The starting design was an 84-residue minibinder that laid its fourth helix across a chalcone isomerase domain-containing protein from Acinetobacter.

Target: MATAFQKIAISTALVMGCSFCPWAQAQSLNQCGNGPLMVGQKQVGMASYFAQNCSQFWEKQNIQMDFSYTQNIPEWAFKRAATHLLKRNVKDAKIHALFNPITDLYRPVRSGDLYRLKYNHATQTLSLSLNQQGLGQLKHPLAQQYFNIWLGPQPFSAKLKQQLLN

Starting binder: MSEEKKKIKELLDLLKNENPEEVPLEKFEEYMDFFIKYLKEKYGLKGKKLTKEDLFDFDIDDDEDFEVSFKLSYYYYLKKEKKK

Predicted structure:
Amino acid sequence: MATAFQKIAISTALVMGCSFCPWAQAQSLNQCGNGPLMVGQKQVGMASYFAQNCSQFWEKQNIQMDFSYTQNIPEWAFKRAATHLLKRNVKDAKIHALFNPITDLYRPVRSGDLYRLKYNHATQTLSLSLNQQGLGQLKHPLAQQYFNIWLGPQPFSAKLKQQLLN
Amino acid sequence: MSEEKKKIKELLDLLKNENPEEVPLEKFEEYMDFFIKYLKEKYGLKGKKLTKEDLFDFDIDDDEDFEVSFKLSYYYYLKKEKKK
Repeated sequence: MATAFQKIAISTALVMGCSFCPWAQAQSLNQCGNGPLMVGQKQVGMASYFAQNCSQFWEKQNIQMDFSYTQNIPEWAFKRAATHLLKRNVKDAKIHALFNPITDLYRPVRSGDLYRLKYNHATQTLSLSLNQQGLGQLKHPLAQQYFNIWLGPQPFSAKLKQQLLN
Repeated sequence: MSEEKKKIKELLDLLKNENPEEVPLEKFEEYMDFFIKYLKEKYGLKGKKLTKEDLFDFDIDDDEDFEVSFKLSYYYYLKKEKKK
């Protein structure tokens, strides 16, 4: 009779369906590539790029970039570079001020520091952390455009962009 | 070629090809002084004070000028840090 089949199918489907939805969605990203952060001939760290799907455009998914530094970088250098590169890659000047809340969160970088930029596509939220401590967030439909600094048409380094997007 | 052009070419070669750690600090100070003179002429600032420290946040839209300013300023910072 149909009751034995329904009992087995119902029990299996209920257990699997409920248990995996939250953990399958947004908990982990795949490392897609990495490369050295260079100022001229001086290596100052390593950058790593993570995505849900390394074969999909970064603009259409959850992504993360990690920046592991091996040199001290004064606060002015970090902020100055980010501001210039945003102007170069994002032509709408009205959008540049959008990023000030994130750019102003940067601290003087110390050797051994890990900065992390994480973007949640569903919530349109960009998060910055230093050594796993959250520094702040920006929720905005255009927040993802901050990644143009490294992944845009005129990036920080064309060689690094290629290494990140491998 | 003028002396200014020669100095700018030396600066570009240093930033592209040379190990900045082997360049003496006084040479970086000389490059920064020449670059400040270059910026004053290019951007019409001859009557204004522009110090080496002003290069750390001087607003430059030209990509090549920014790259020189940024790299030179950062290497100068690294040299000063090693002196401590």

On that helix, binder F70 and Y74 covered a nonpolar patch formed by target V39, V44, I73, P74, A77 and A81, with Y75, Y77 and L78 around its edges. Binder F56 and S73 leaned against target W76. On one flank, binder D59 and D63 formed salt bridges with target K87 and R88, beside hydrogen bonds to target R80 and H84. On the other, binder E21 paired with target K42. All structures and changes in binding here were computed, not measured.

## Variant 1: E21K and Y77Q

With E21K and Y77Q introduced, predicted affinity fell sharply. Binder E21 had formed a salt bridge with target K42, and Y77 had rested on target P74. The variant could not be placed reliably, so its contacts were unknown. Charge repulsion and the loss of a ring were both plausible causes.

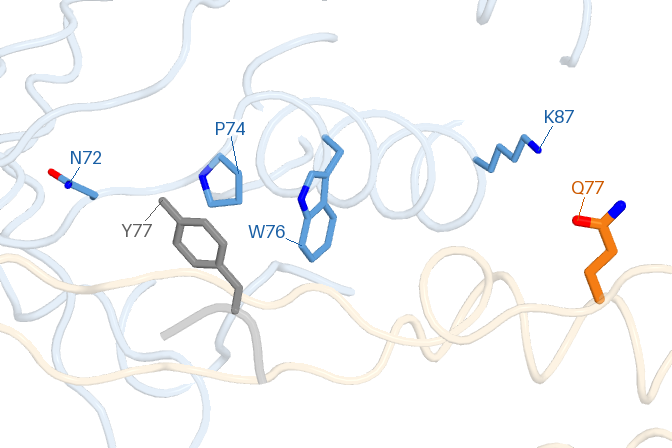
Y77Q laid onto the earlier pose near target N72, P74, W76 and K87, with the old side chain gray, the new one orange and target residues blue. Each close-up shows one of several predicted models, with close polar atoms joined by dashes; the text goes by what most predictions agree on, which may be fewer bonds.

## Variant 2: F70L

F70L in the binder greatly weakened predicted binding. The phenylalanine on helix 4 had covered target V39, A77 and A81, and with leucine no dependable pose emerged. Leucine is also hydrophobic, so the site probably needed the ring's reach and flat face: small target residues leave room that the binder has to fill.

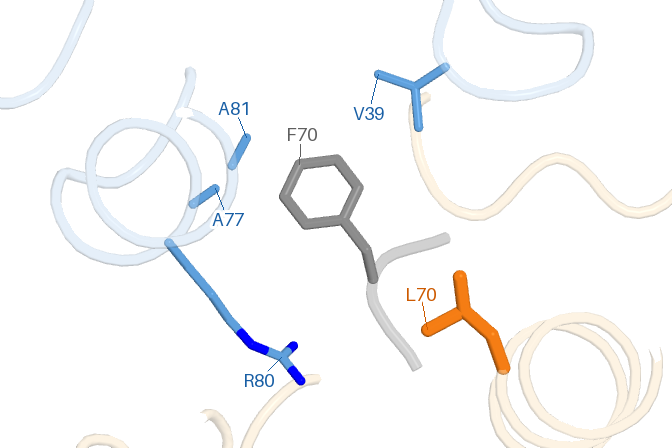
F70L laid onto the earlier pose, with target V39, A77, R80 and A81.

## Variant 3: F66M and Y75E

For F66M with Y75E, the predicted change in binding was essentially none. Binder M66 lay against target R80 and H84, as the phenylalanine had. E75 gave up the tyrosine's packing and its hydrogen bonds to the backbone of target V39 and Q41, and only grazed target K42. Binder F70 gained contact with target W76, so gains and losses may have cancelled. The starting design remained the running best.

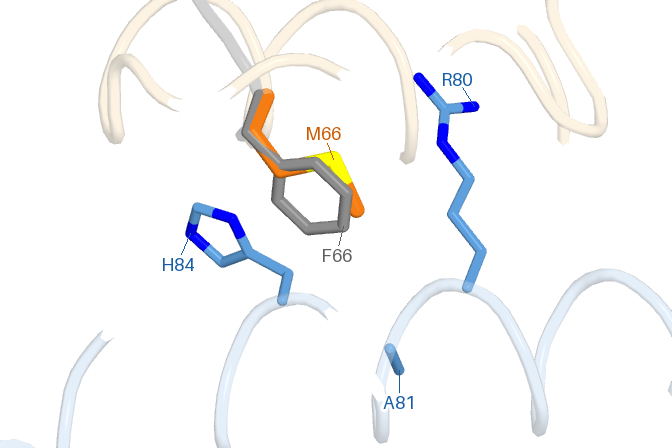
F66M beside target R80, A81 and H84.

## Variant 4: Y74F

Under Y74F, interaction with the target was predicted to be favoured. Removing the hydroxyl cost a hydrogen bond to the backbone of target N72, and contact with target P74 also went, but the ring stayed against target V39, V44 and I73. Binder F70 now reached target W76, and L78 reached target Q71. A wholly nonpolar ring probably settled more easily into this patch. Y74F was carried forward as the running best.

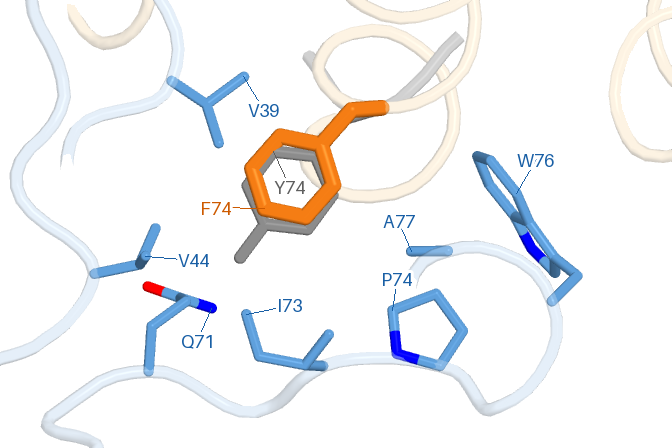
Y74F among target V39, V44, I73, P74 and A77.

## Variant 5: S69D and Y75R

For S69D with Y75R, the modelled interface bound much worse. Binder D69 turned a hydrogen bond with target R80 into a salt bridge, but R75 lost the tyrosine's packing and backbone hydrogen bond at target V39 and found no lasting partner. Binder F70 also left target W76. Arginine near target K42 may have been repelled, though the edits were not tested apart.

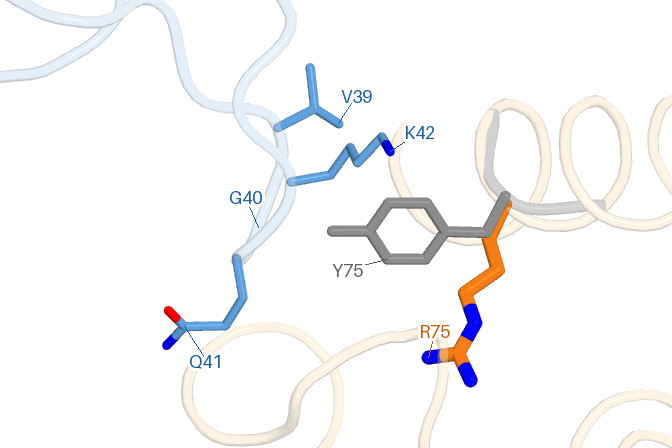
Y75R near target V39, G40, Q41 and K42.

## Variant 6: F56Q, F74P and Y77L

Once F56Q, F74P and Y77L were introduced, computed affinity dropped steeply. These removed binder rings that had touched target W76, P74 and the V39, V44 and I73 cluster, and no credible pose remained. Proline lacks the backbone NH a helix needs, so it may have distorted helix 4, but no one edit could be blamed.

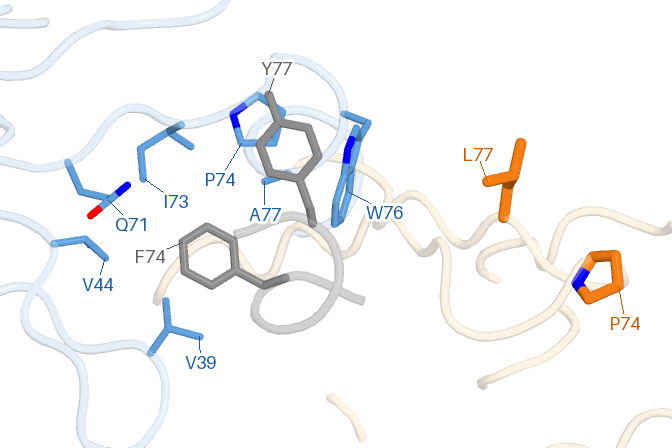
F74P and Y77L laid onto the earlier pose, with target V39, V44, I73, P74 and W76.

## Variant 7: S69M and Y75L

S69M and Y75L together weakened predicted binding. Binder M69 lay along target R80 but could not replace the serine's hydrogen bond. L75 only brushed target V39 and K42, without the tyrosine's bond to the V39 backbone. Binder F74 regained target P74, while binder K82 came close to the like-charged target K42. The lost hydrogen bonds or that repulsion could have been responsible.

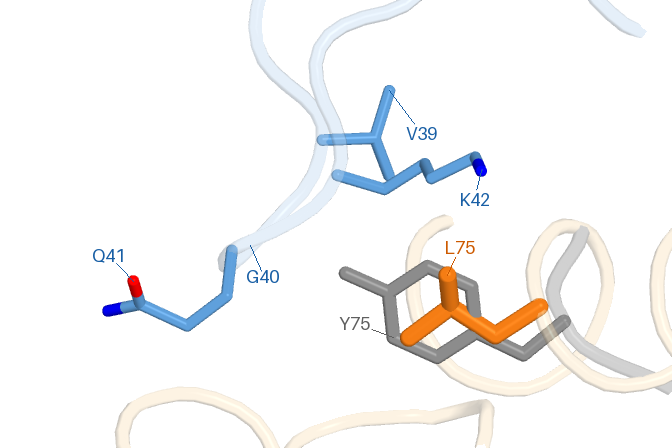
Y75L near target V39, G40, Q41 and K42.

## Variant 8: E18Q and Y77W

For E18Q with Y77W, the predicted change in binding was an increase. Binder loop residue 18 skimmed target Q41 both before and after. W77 kept the tyrosine's contacts with target P74 and W76 and extended to target N72, while binder F74 picked up P74. The broader indole was the likelier contributor, though it was not isolated. Both edits entered the running best.

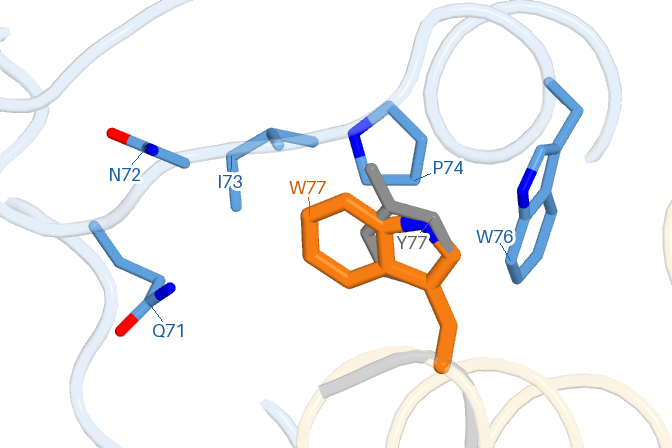
Y77W with target Q71, N72, I73, P74 and W76.

## Variant 9: L78A

Under L78A, the modelled interaction was strongly disfavoured. Binder L78 had nestled against target K42 and Q71, and alanine was too short to hold either. Binder F58 also lost its backbone hydrogen bond to target R80, and F70 lost target W76. The leucine seemed to steady the whole helix by using the nonpolar stems of polar target side chains.

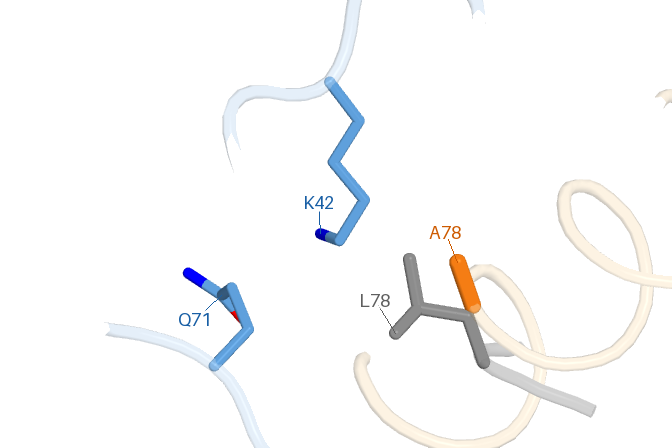
L78A beside target K42 and Q71.

## Variant 10: F74Y

With the reversion F74Y, the interface was predicted to bind far worse. Binder F74 had covered target V39, V44, I73 and P74, whereas Y74 made no stable contact and the binder adopted a different pose. The starting design had accommodated this tyrosine, so the surrounding edits, perhaps W77, may have left less room for its hydroxyl.

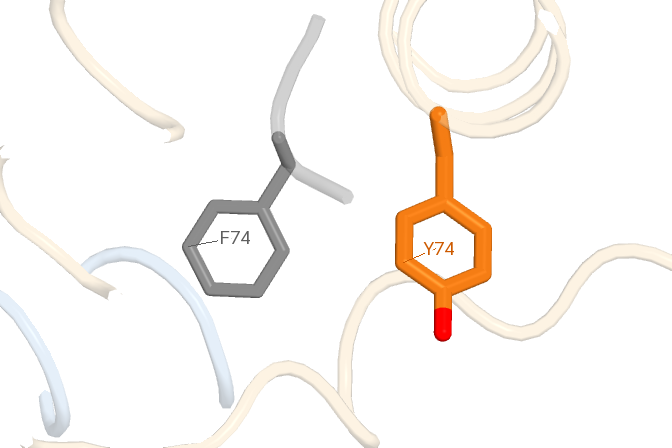
F74Y with the old binder laid onto the new pose, where no target residue is close enough to be drawn.

## Variant 11: K16W, S69D and F70Q

With K16W, S69D and F70Q in place, predicted affinity fell. Binder W16 kept a backbone hydrogen bond to target Q41 and added contact with G40, and D69 formed a salt bridge with target R80. Q70 traded packing against target V39, W76, A77 and A81 for hydrogen bonds to R80 and the A77 backbone. Those polar gains probably could not repay the lost nonpolar cover.

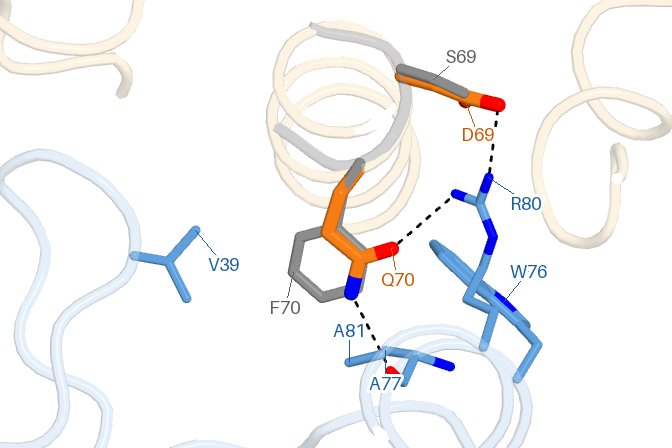
F70Q and S69D with target V39, W76, A77, R80 and A81.

## Variant 12: K16Q and W77D

K16Q and W77D in the binder weakened computed binding. Q16 preserved the backbone hydrogen bond to target Q41. D77 hardly reached target P74 and W76 and lost N72, all of which the tryptophan had covered, and binder P20 slipped off target K42. A short, charged side chain on a ring-rich surface was the likelier problem.

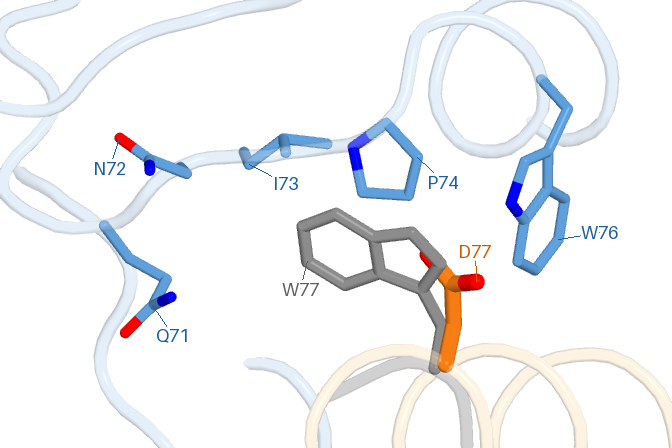
W77D near target N72, P74 and W76.

## Variant 13: E21I and L78N

For E21I with L78N, the predicted change was a decrease in binding. Binder I21 touched target K42 but could not form the salt bridge, and N78 left target K42 and Q71 for a glancing contact with N72. Binder P20 and F70 also lost contacts, although F56 gained a backbone hydrogen bond to target R80. Both edits loosened the hold around K42, which may explain the result.

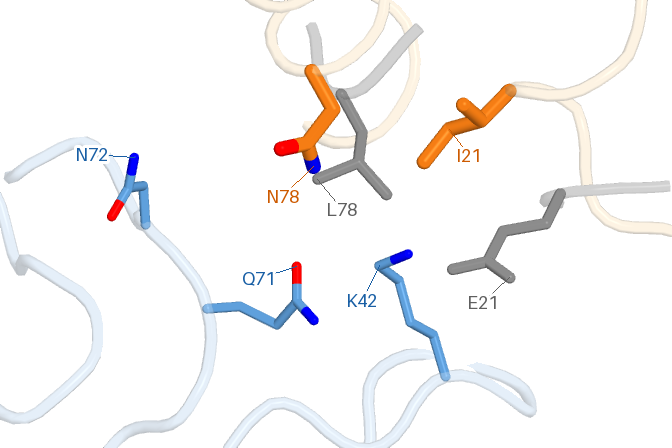
L78N and E21I with target K42, Q71 and N72.

## Variant 14: F66W

Under F66W, the predicted interaction was about unchanged. The larger binder ring kept target H84 and exchanged R80 for A81, while binder F58 lost its backbone hydrogen bond to R80. The position appeared to tolerate different large hydrophobic residues without rewarding extra bulk, and F66 stayed.

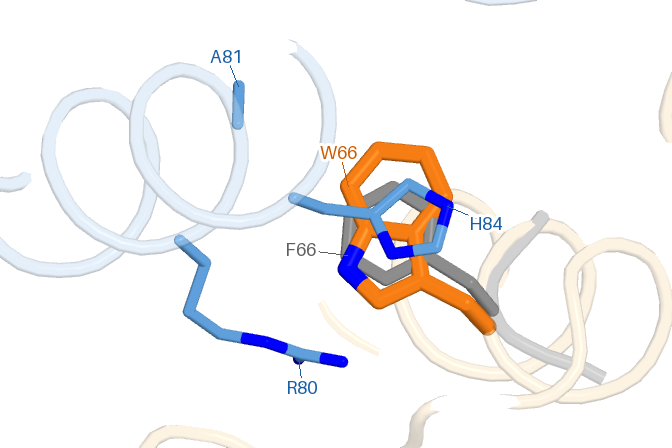
F66W against target R80, A81 and H84.

## Variant 15: K16Q, E21D and F56Y

With K16Q, E21D and F56Y, the modelled interface bound better. Binder Q16 kept the backbone bond to target Q41, and Y56 stayed on target W76. The shorter D21 retained the salt bridge with target K42 and also packed against it. Binder E67 gained a salt bridge with target R88, while F70 lost W76. Better charge pairing may have helped, but no edit could take sole credit. All three joined the running best.

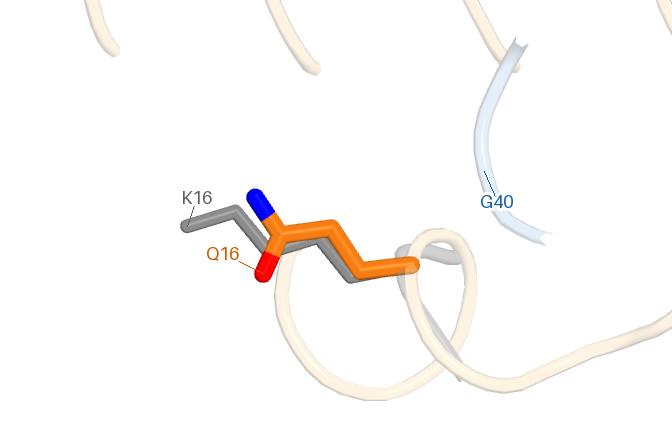
K16Q next to target G40.

## Variant 16: Q18L

With Q18L introduced, predicted affinity held steady. Leucine, like glutamine, only skirted target Q41 from the binder's loop, so its chemistry probably mattered little. Binder F70 regained target W76 without a clear benefit, and the edit was not kept.

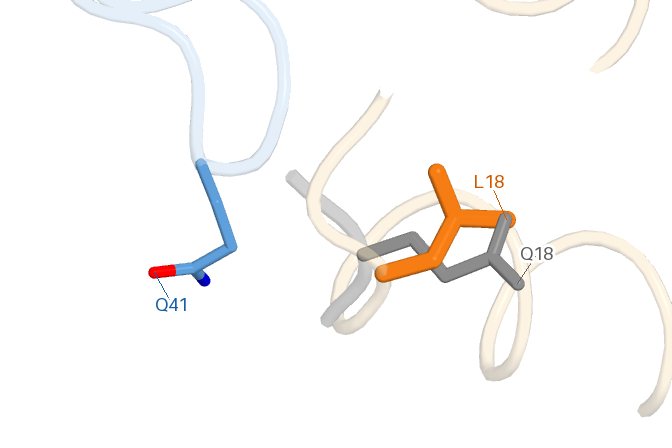
Q18L near target Q41.

## Variant 17: L50I and E67Q

L50I and E67Q left predicted binding much as it was. Binder loop residue 50 had no persistent target contact in either form. Q67 lost the salt bridge with target R88, and binder I60 lost its backbone bond to target H84. Meanwhile, binder Q18 gained a hydrogen bond between its backbone and that of target Q41, and F70 touched target W76. These shifts may have balanced, and neither edit was kept.

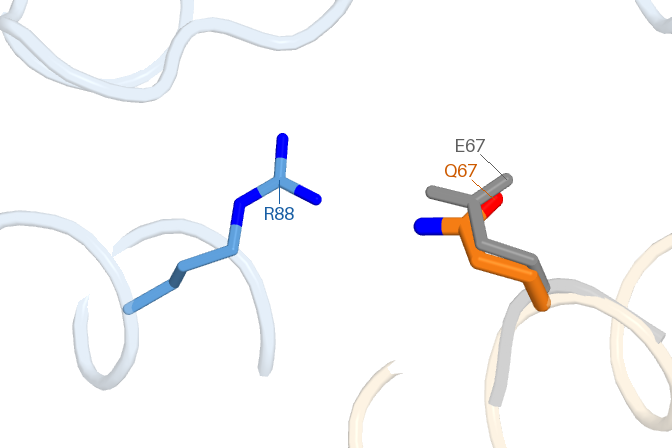
E67Q beside target R88.

## The overall best

Variant 15 was the best design, carrying K16Q, E18Q, E21D, F56Y, Y74F and Y77W. It was predicted to bind far better than the start, with a confidently modelled interface.

Final binder: MSEEKKKIKELLDLLQNQNPDEVPLEKFEEYMDFFIKYLKEKYGLKGKKLTKEDLYDFDIDDDEDFEVSFKLSFYYWLKKEKKK

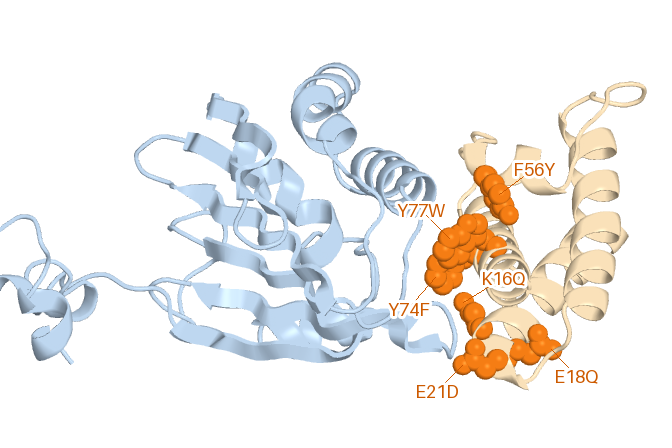
The final complex, with the target pale blue, the binder pale orange and side chains that differ from the start as orange spheres.

The predictions favoured large nonpolar side chains along binder helix 4: phenylalanine at 70 over target V39, A77 and A81, phenylalanine at 74 over target V39, V44, I73 and P74, and leucine at 78 against target K42 and Q71. With less direct evidence, they favoured tryptophan at 77 across target N72, P74 and W76, and a ring at 56 against W76.

Around that core, the best design placed an acid at 21 for target K42, and acids at 61, 63 and 67 for target K87 and R88, though the one at 67 appeared dispensable. S69 and Y75 supplied hydrogen bonds to target R80 and the V39 backbone, and no tested replacement came with a predicted gain. Positions 18, 50 and 66 tolerated the changes tried.

The predictions argued against shrinking 70 or 78, restoring the hydroxyl at 74, or trading core packing for polar contacts. More tentatively, they disfavoured proline in helix 4 and positive charge near target K42.